# Mutating a minibinder against a Rhodospirillales response regulator

The target is a two-component response regulator from Rhodospirillales, or possibly one domain of it.

Target sequence: MAGPARIMVIEDEPLIAMGIQMMLEGLGHEVPAVVDCAADAVAAAARERFDLVLADVRLKGDEDGIHAVERILALQPVAVLFLTGNPDELRLRGFDHMPVLAKPFVPASLERALKRLLAPI

Starting binder: MSELEKALEKFSPDSQVQFNIFLAYLIRKRDDDGKLSEEALEDLKDRLKKYAKDSEFQDKVFRALKEAVENQ

In silico complex, binder last:
Amino acid sequence: MAGPARIMVIEDEPLIAMGIQMMLEGLGHEVPAVVDCAADAVAAAARERFDLVLADVRLKGDEDGIHAVERILALQPVAVLFLTGNPDELRLRGFDHMPVLAKPFVPASLERALKRLLAPI
Amino acid sequence: MSELEKALEKFSPDSQVQFNIFLAYLIRKRDDDGKLSEEALEDLKDRLKKYAKDSEFQDKVFRALKEAVENQ
């Protein structure tokens, strides 16, 4: 089992972001950045390294989670897990090959997704 | 209708469902007496201050969450 991962959470609904952070920390991971927009996500990725970006596809503002992830990947290599209530949006944008966790999700589903993404292969 | 349900009415239906799943997660963190520890309660309060900037909203949500978790 790899040690604690450093995870950025991109989610613009505050109580959901809080819940995700608590679940991730309960699994033993660190969440040094929780951001609610693409600009803040990019700024965090410019300041420090992450093992995983957990990104809601829909965000308030001009840029969504896909835009945020594209800009983050230009700054550092990092695993990505998208969160969405509408997976067709990823398909229409050409991102249906990316790992996704459908909302609503339970803690066990989050844990399984993390194990797949963070496991050495 | 609880104060928690009223506070959540402004959120999307998907977000309301996701939050109820988080509530179930908190229920599993209770001790043998069905209570959240003092440490867990303080942590929850601190997180609400970070994520919800309206102090009246914070207090309502904190009390509603504590009641919902501990009365299950």

Every structure and change in binding described here is a computed prediction, not a measurement.

## Around the target's Leu15 and Phe105

The first mutant carries Phe57Tyr, in binder helix 4. Its predicted effect on target engagement is an improvement over the starting design. Either ring only grazes the target's Leu15, so the contacts do not explain what the added hydroxyl contributes. This mutant becomes the template, the design on which further mutations are made.

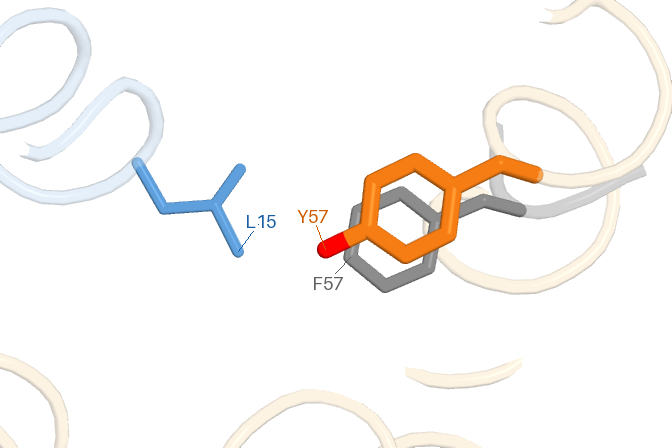
Phe57Tyr beside the target's Leu15, with the old side chain in gray, the new one in orange and target residues in blue. Here and below, any dashes link polar atoms that lie close in one sampled model; the text follows the consensus of the predictions, so the two can differ.

The Gln18Leu mutant, altered in helix 2, is compared with the template, and its predicted binding is far worse. The glutamine lies against the target's Ile16, Pro104 and Phe105 and hydrogen-bonds to the Phe105 backbone. Leucine gives no reliable bound structure, perhaps because a branched, nonpolar side chain fits poorly beside exposed backbone. Gln18 stays.

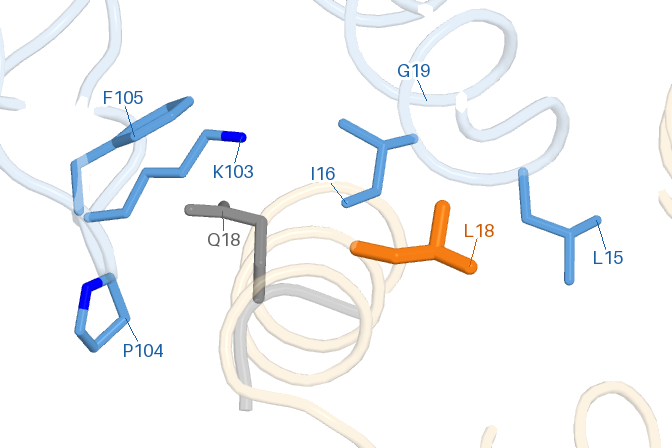
Gln18Leu among the target's Leu15, Ile16, Gly19, Lys103, Pro104 and Phe105.

Here Gln18Val is examined together with Arg47Phe and Leu48Phe in helix 3. Predicted binding is greatly diminished. Besides removing the glutamine's amide, the mutant gives up Arg47's salt bridge to the target's Glu25 and enlarges Leu48, which rests on the target's Met18. The complex cannot be modelled with confidence, and any of the three could be responsible. None is kept.

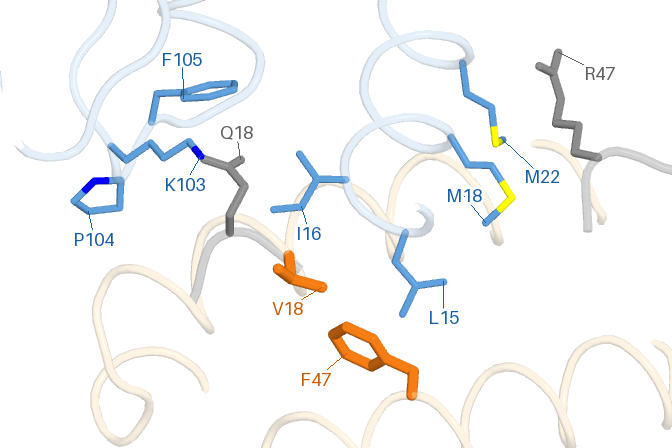
Gln18Val and Arg47Phe with the target's Leu15, Ile16, Met18, Met22 and Lys103 to Phe105.

## The methionine patch and its borders

Phe22Gly, in helix 2, sharply reduces predicted engagement relative to the template. The phenylalanine covers the target's Met18, Gly19, Met22 and Met23, a hydrophobic patch where the glycine leaves room for a visiting side chain. Removing the ring probably empties that space and may also loosen the binder's helix. No dependable pose emerges, and the template stands.

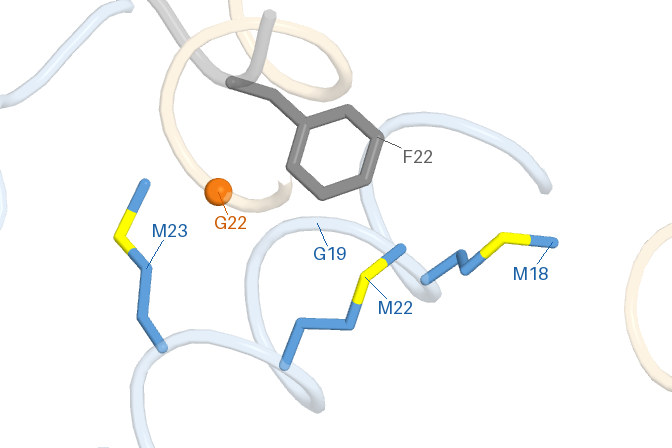
Phe22Gly over the target's Met18, Gly19, Met22 and Met23.

A mutant combining Phe11Leu, in the loop before helix 2, with Tyr25Ile, in that helix, is predicted to bind worse than the template. Phe11 contacts the target's Glu13 and Leu15, while Tyr25 reaches its Met22, Met23 and Pro107. The smaller side chains may cover these surfaces less well, but the new placement is too uncertain to tell. Both mutations are dropped.

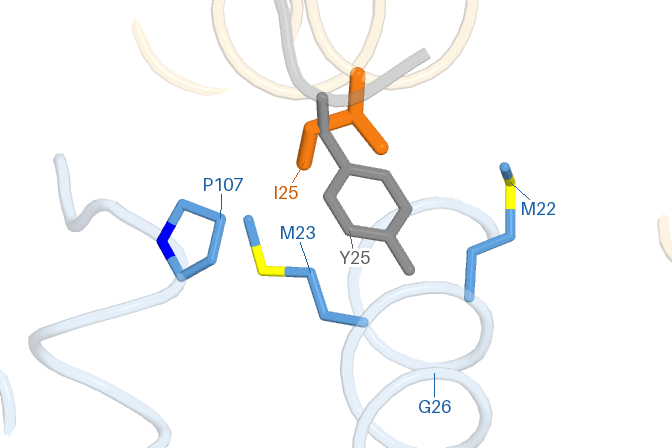
Tyr25Ile near the target's Met22, Met23, Gly26 and Pro107.

Next come Ser2Thr near the N terminus, Phe22Ile in helix 2 and Tyr51His in helix 3. Together they enhance predicted binding. Binder position 2 has no lasting target contact in either form. Ile22 still covers the target's Met18, Gly19 and Met22, though not Met23. His51 keeps the tyrosine's contacts with target residues Pro14, Ala17, Met18 and Val34, and now packs against Gln21 as well as hydrogen-bonding to it.

Elsewhere, the binder's Ser12 gains a hydrogen bond to the target's Glu13, and binder residues Asp14 and Ile21 reach target residues Lys103 and Pro107, respectively. The binder's Gln18 lets go of the target's Phe105, so that backbone hydrogen bond appears dispensable. The smaller side chains may let the binder settle differently, though no single mutation can be credited. All three enter the template.

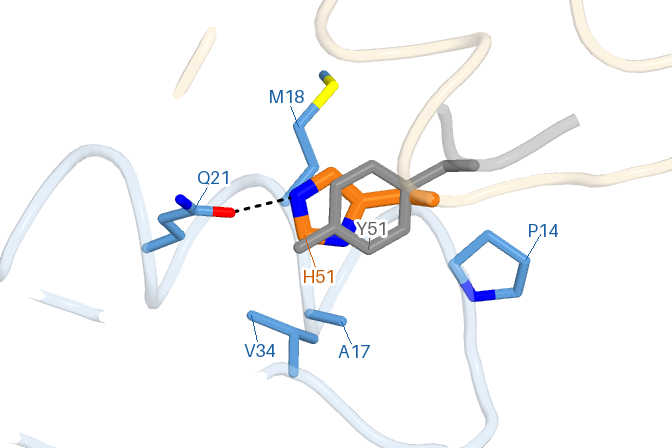
Tyr51His among the target's Pro14, Ala17, Met18, Gln21 and Val34.

Phe11Leu on its own lowers predicted engagement relative to the new template. Phe11 has no steady target contact here, whereas leucine touches the target's Glu13. However, the binder loses its Ser12 hydrogen bond and Asp14 contact, and Ile22 leaves the target's Met18. New packing by binder residues Ile21, Tyr25 and Leu26 apparently does not compensate. The ring may help position the loop, and it is retained.

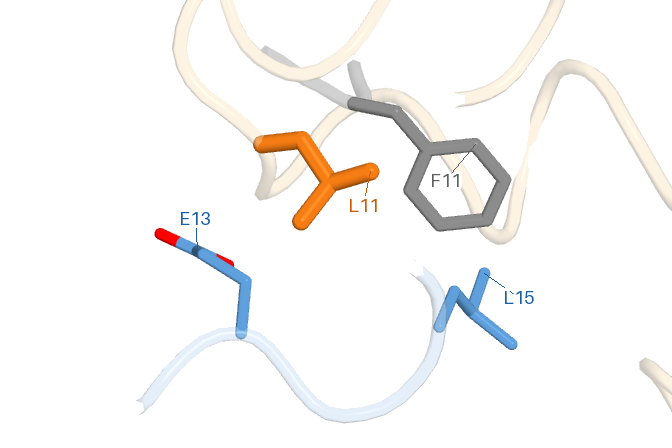
Phe11Leu beside the target's Glu13 and Leu15.

## Helix 3 and its neighbours

The single mutant Leu48Phe is set against the template, and its computed binding is far worse. Leucine sits against the target's Met18, and with phenylalanine no credible complex is found. Both are hydrophobic, so the likely problem is the size and shape of the ring. Leu48 stays.

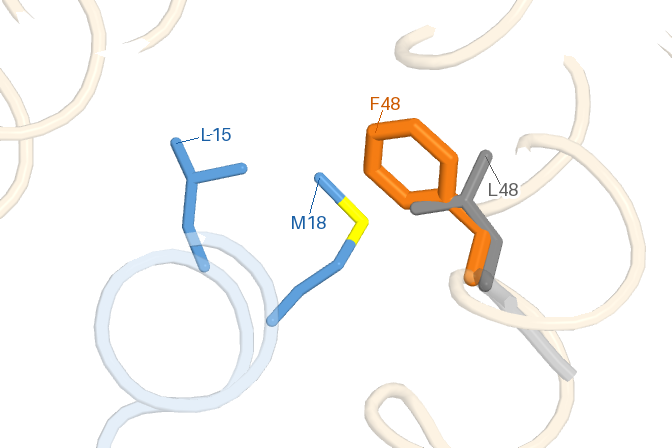
Leu48Phe next to the target's Leu15 and Met18.

Here Ile22Met and Arg47Leu are examined together. Predicted binding falls steeply. Arginine does two jobs: its long stem lies on the target's Met18 and Met22, and its charged tip pairs with the target's Glu25. Leucine could imitate only the stem, while methionine replaces a compact side chain with a flexible one. Without a trustworthy pose their effects cannot be separated, and neither is kept.

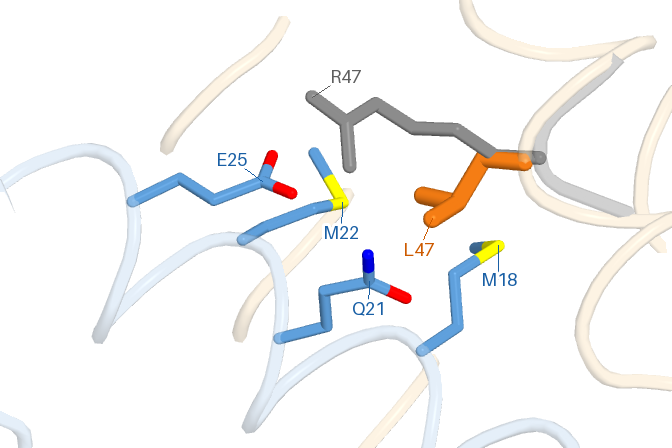
Arg47Leu, laid onto the template's pose, with the target's Met18, Gln21, Met22 and Glu25.

The combined effect of Tyr25Met, Arg47Tyr and Leu48Val is a large drop in predicted engagement. In the template, Tyr25 touches the target's Met22, Leu48 its Met18, and Arg47 both. The mutant reshapes all this packing and removes the charge facing the target's Glu25. Its placement is unresolved, so the cause remains open and the template is unchanged.

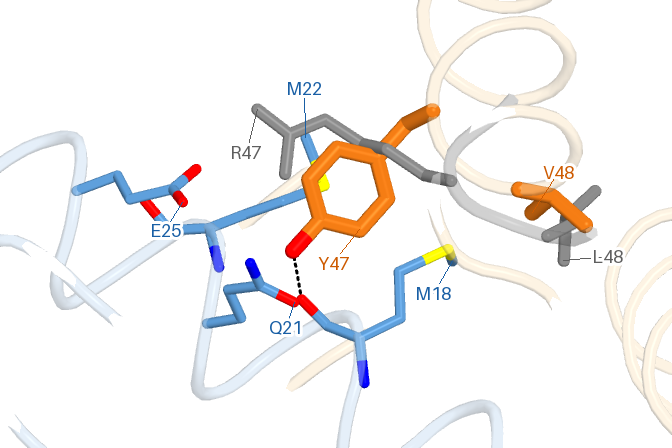
Arg47Tyr and Leu48Val facing the target's Met18, Gln21, Met22 and Glu25.

The mutant with Ile22Phe and His51Tyr restores two starting residues, and its predicted binding is worse than the template's. Phe22 regains the target's Met23, and the binder's Gln18 again hydrogen-bonds to the target's Phe105. Tyr51 keeps the hydrogen bond to the target's Gln21 but not the packing, and the contacts gained earlier by binder residues Ser12, Asp14 and Ile21 disappear. Since Thr2 is still present, the earlier improvement probably comes from Ile22, His51 or both. They remain.

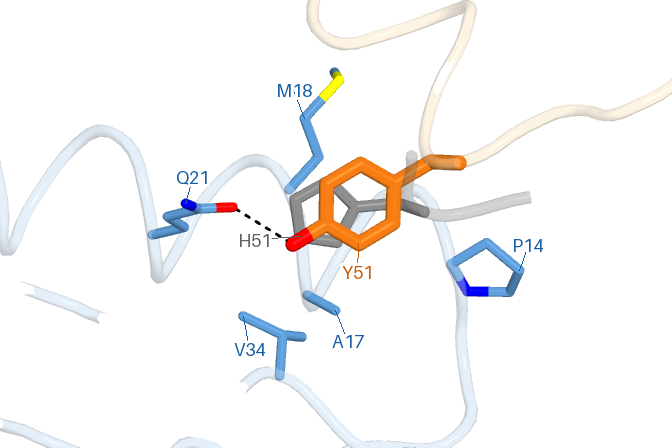
His51Tyr among the target's Pro14, Ala17, Met18, Gln21 and Val34.

Here Leu44Arg and Arg47Gln, both in helix 3, are examined. Modelled binding is greatly diminished, with no well-defined complex. Leu44 only brushes the target's Met18, and arginine brings a charge close to that nonpolar side chain. Glutamine at position 47 cannot form the salt bridge to the target's Glu25. Moving the charge one helical turn apparently does not replace it, and both mutations are discarded.

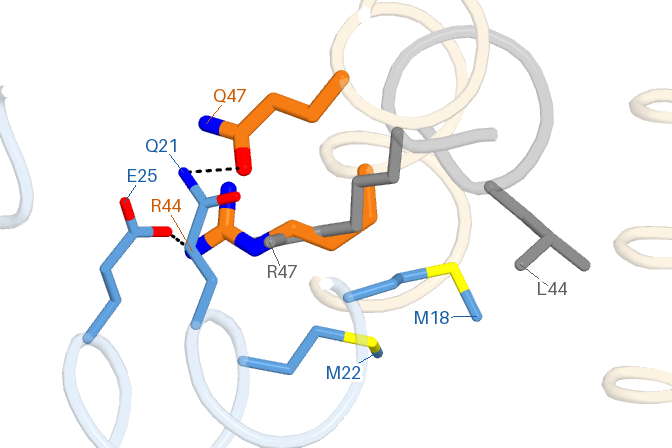
Arg47Gln and Leu44Arg near the target's Met18, Gln21, Met22 and Glu25.

## The surface from Glu13 to Met18 of the target

Leu8Phe in helix 1 and Leu65Phe in helix 4 together improve predicted engagement. Binder position 8 makes no sustained target contact before or after. Leu65 scarcely reaches the target's Met18, whereas Phe65 packs against both Leu15 and Met18. The binder's Ile21 also picks up the target's Met23. The longer reach of Phe65 is a plausible explanation, but Phe8 could contribute through the binder's fold. Both join the template.

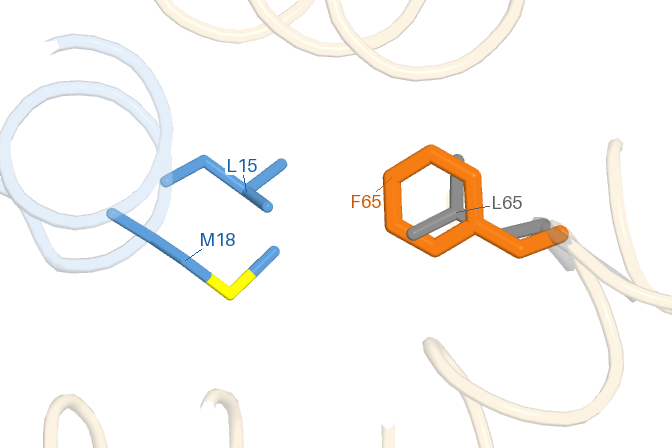
Leu65Phe beside the target's Leu15 and Met18.

A mutant with Ser15Asp in helix 2, Arg47His and Tyr57Val is predicted to bind far worse than the template. Ser15 hydrogen-bonds to the target's Glu13, which aspartate would be expected to repel. Histidine is shorter than arginine and mostly neutral, a poor partner for the target's Glu25. Valine removes a ring that now rests on the target's Pro14. No firm pose is available to distinguish these explanations, and none of the mutations is kept.

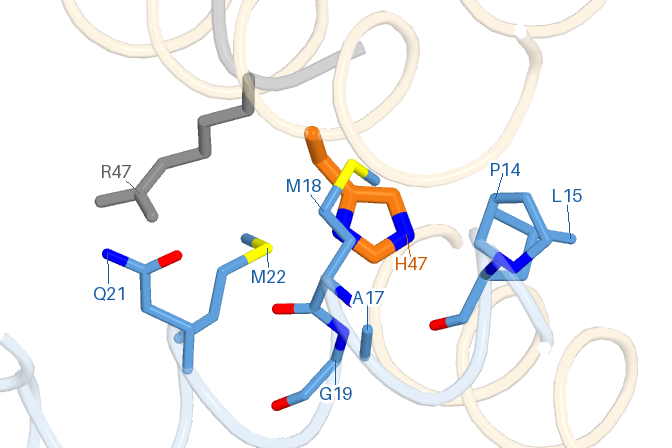
Arg47His, laid onto the template's pose, near the target's Ala17, Met18, Gln21 and Met22.

Here the loop mutation Ser12Val is examined alone. It greatly weakens predicted binding. The serine hydrogen-bonds to the target's Glu13, whereas valine has no hydroxyl and makes no steady contact. The binder's Ser15 also loses its hydrogen bond to Glu13, and both it and Phe11 leave the target's Leu15. Ser12 therefore seems to hold this whole stretch in place, and it stays.

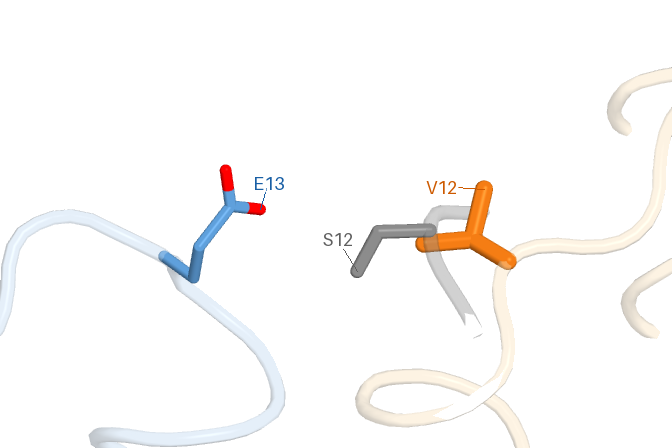
Ser12Val beside the target's Glu13.

The effect of Phe11Met with Leu44Phe is a large reduction in predicted engagement. Locally, little looks amiss: Met11 keeps the contact with the target's Leu15, and Phe44 packs on the target's Met18, which leucine only skims. Yet the binder's Ser15 and Phe19 lose Leu15, and its Phe65 loses Met18. One new contact may come at the expense of several established ones. Neither mutation is carried forward.

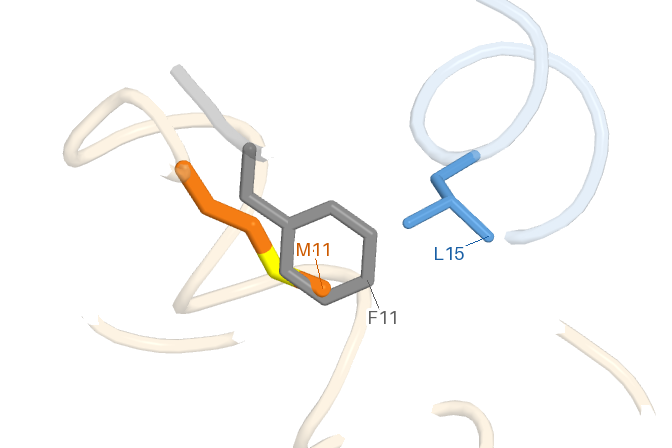
Phe11Met beside the target's Leu15.

## The interface as a whole

The best design carries Ser2Thr, Leu8Phe, Phe22Ile, Tyr51His, Phe57Tyr and Leu65Phe. It is predicted to bind far better than the starting design, with a confidently modelled interface.

Its sequence: MTELEKAFEKFSPDSQVQFNIILAYLIRKRDDDGKLSEEALEDLKDRLKKHAKDSEYQDKVFRAFKEAVENQ

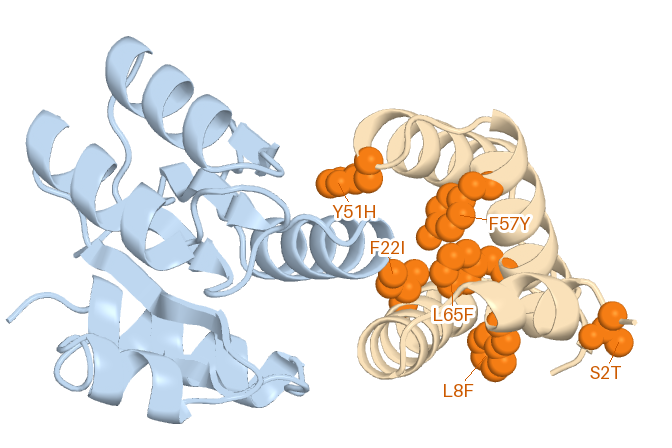
The final complex, with the target in pale blue, the binder in pale orange and side chains that differ from the start as orange spheres.

The predictions favor closely fitted hydrophobic cover for the target's Leu15, Met18, Gly19 and Met22. The binder supplies it through Phe11, Phe19, Ile22, Tyr25, Leu48 and Phe65, with Ile21 extending to the target's Met23 and Pro107. Size matters by position: phenylalanine is favored at 65, in company with Phe8, but not at 48, and isoleucine at 22 paired with histidine at 51 is preferred to two larger rings.

Around this patch, the predictions favor small hydroxyl side chains at binder positions 12 and 15 for the target's Glu13, histidine at 51 for its Gln21, and tyrosine at 57 beside its Pro14. They also favor keeping Gln18 in the binder, along with Arg47 for the target's Glu25, although that arginine is only ever replaced alongside other mutations. The clearest changes to avoid in the binder are valine at 12, leucine at 11 or 18, glycine at 22 and phenylalanine at 48.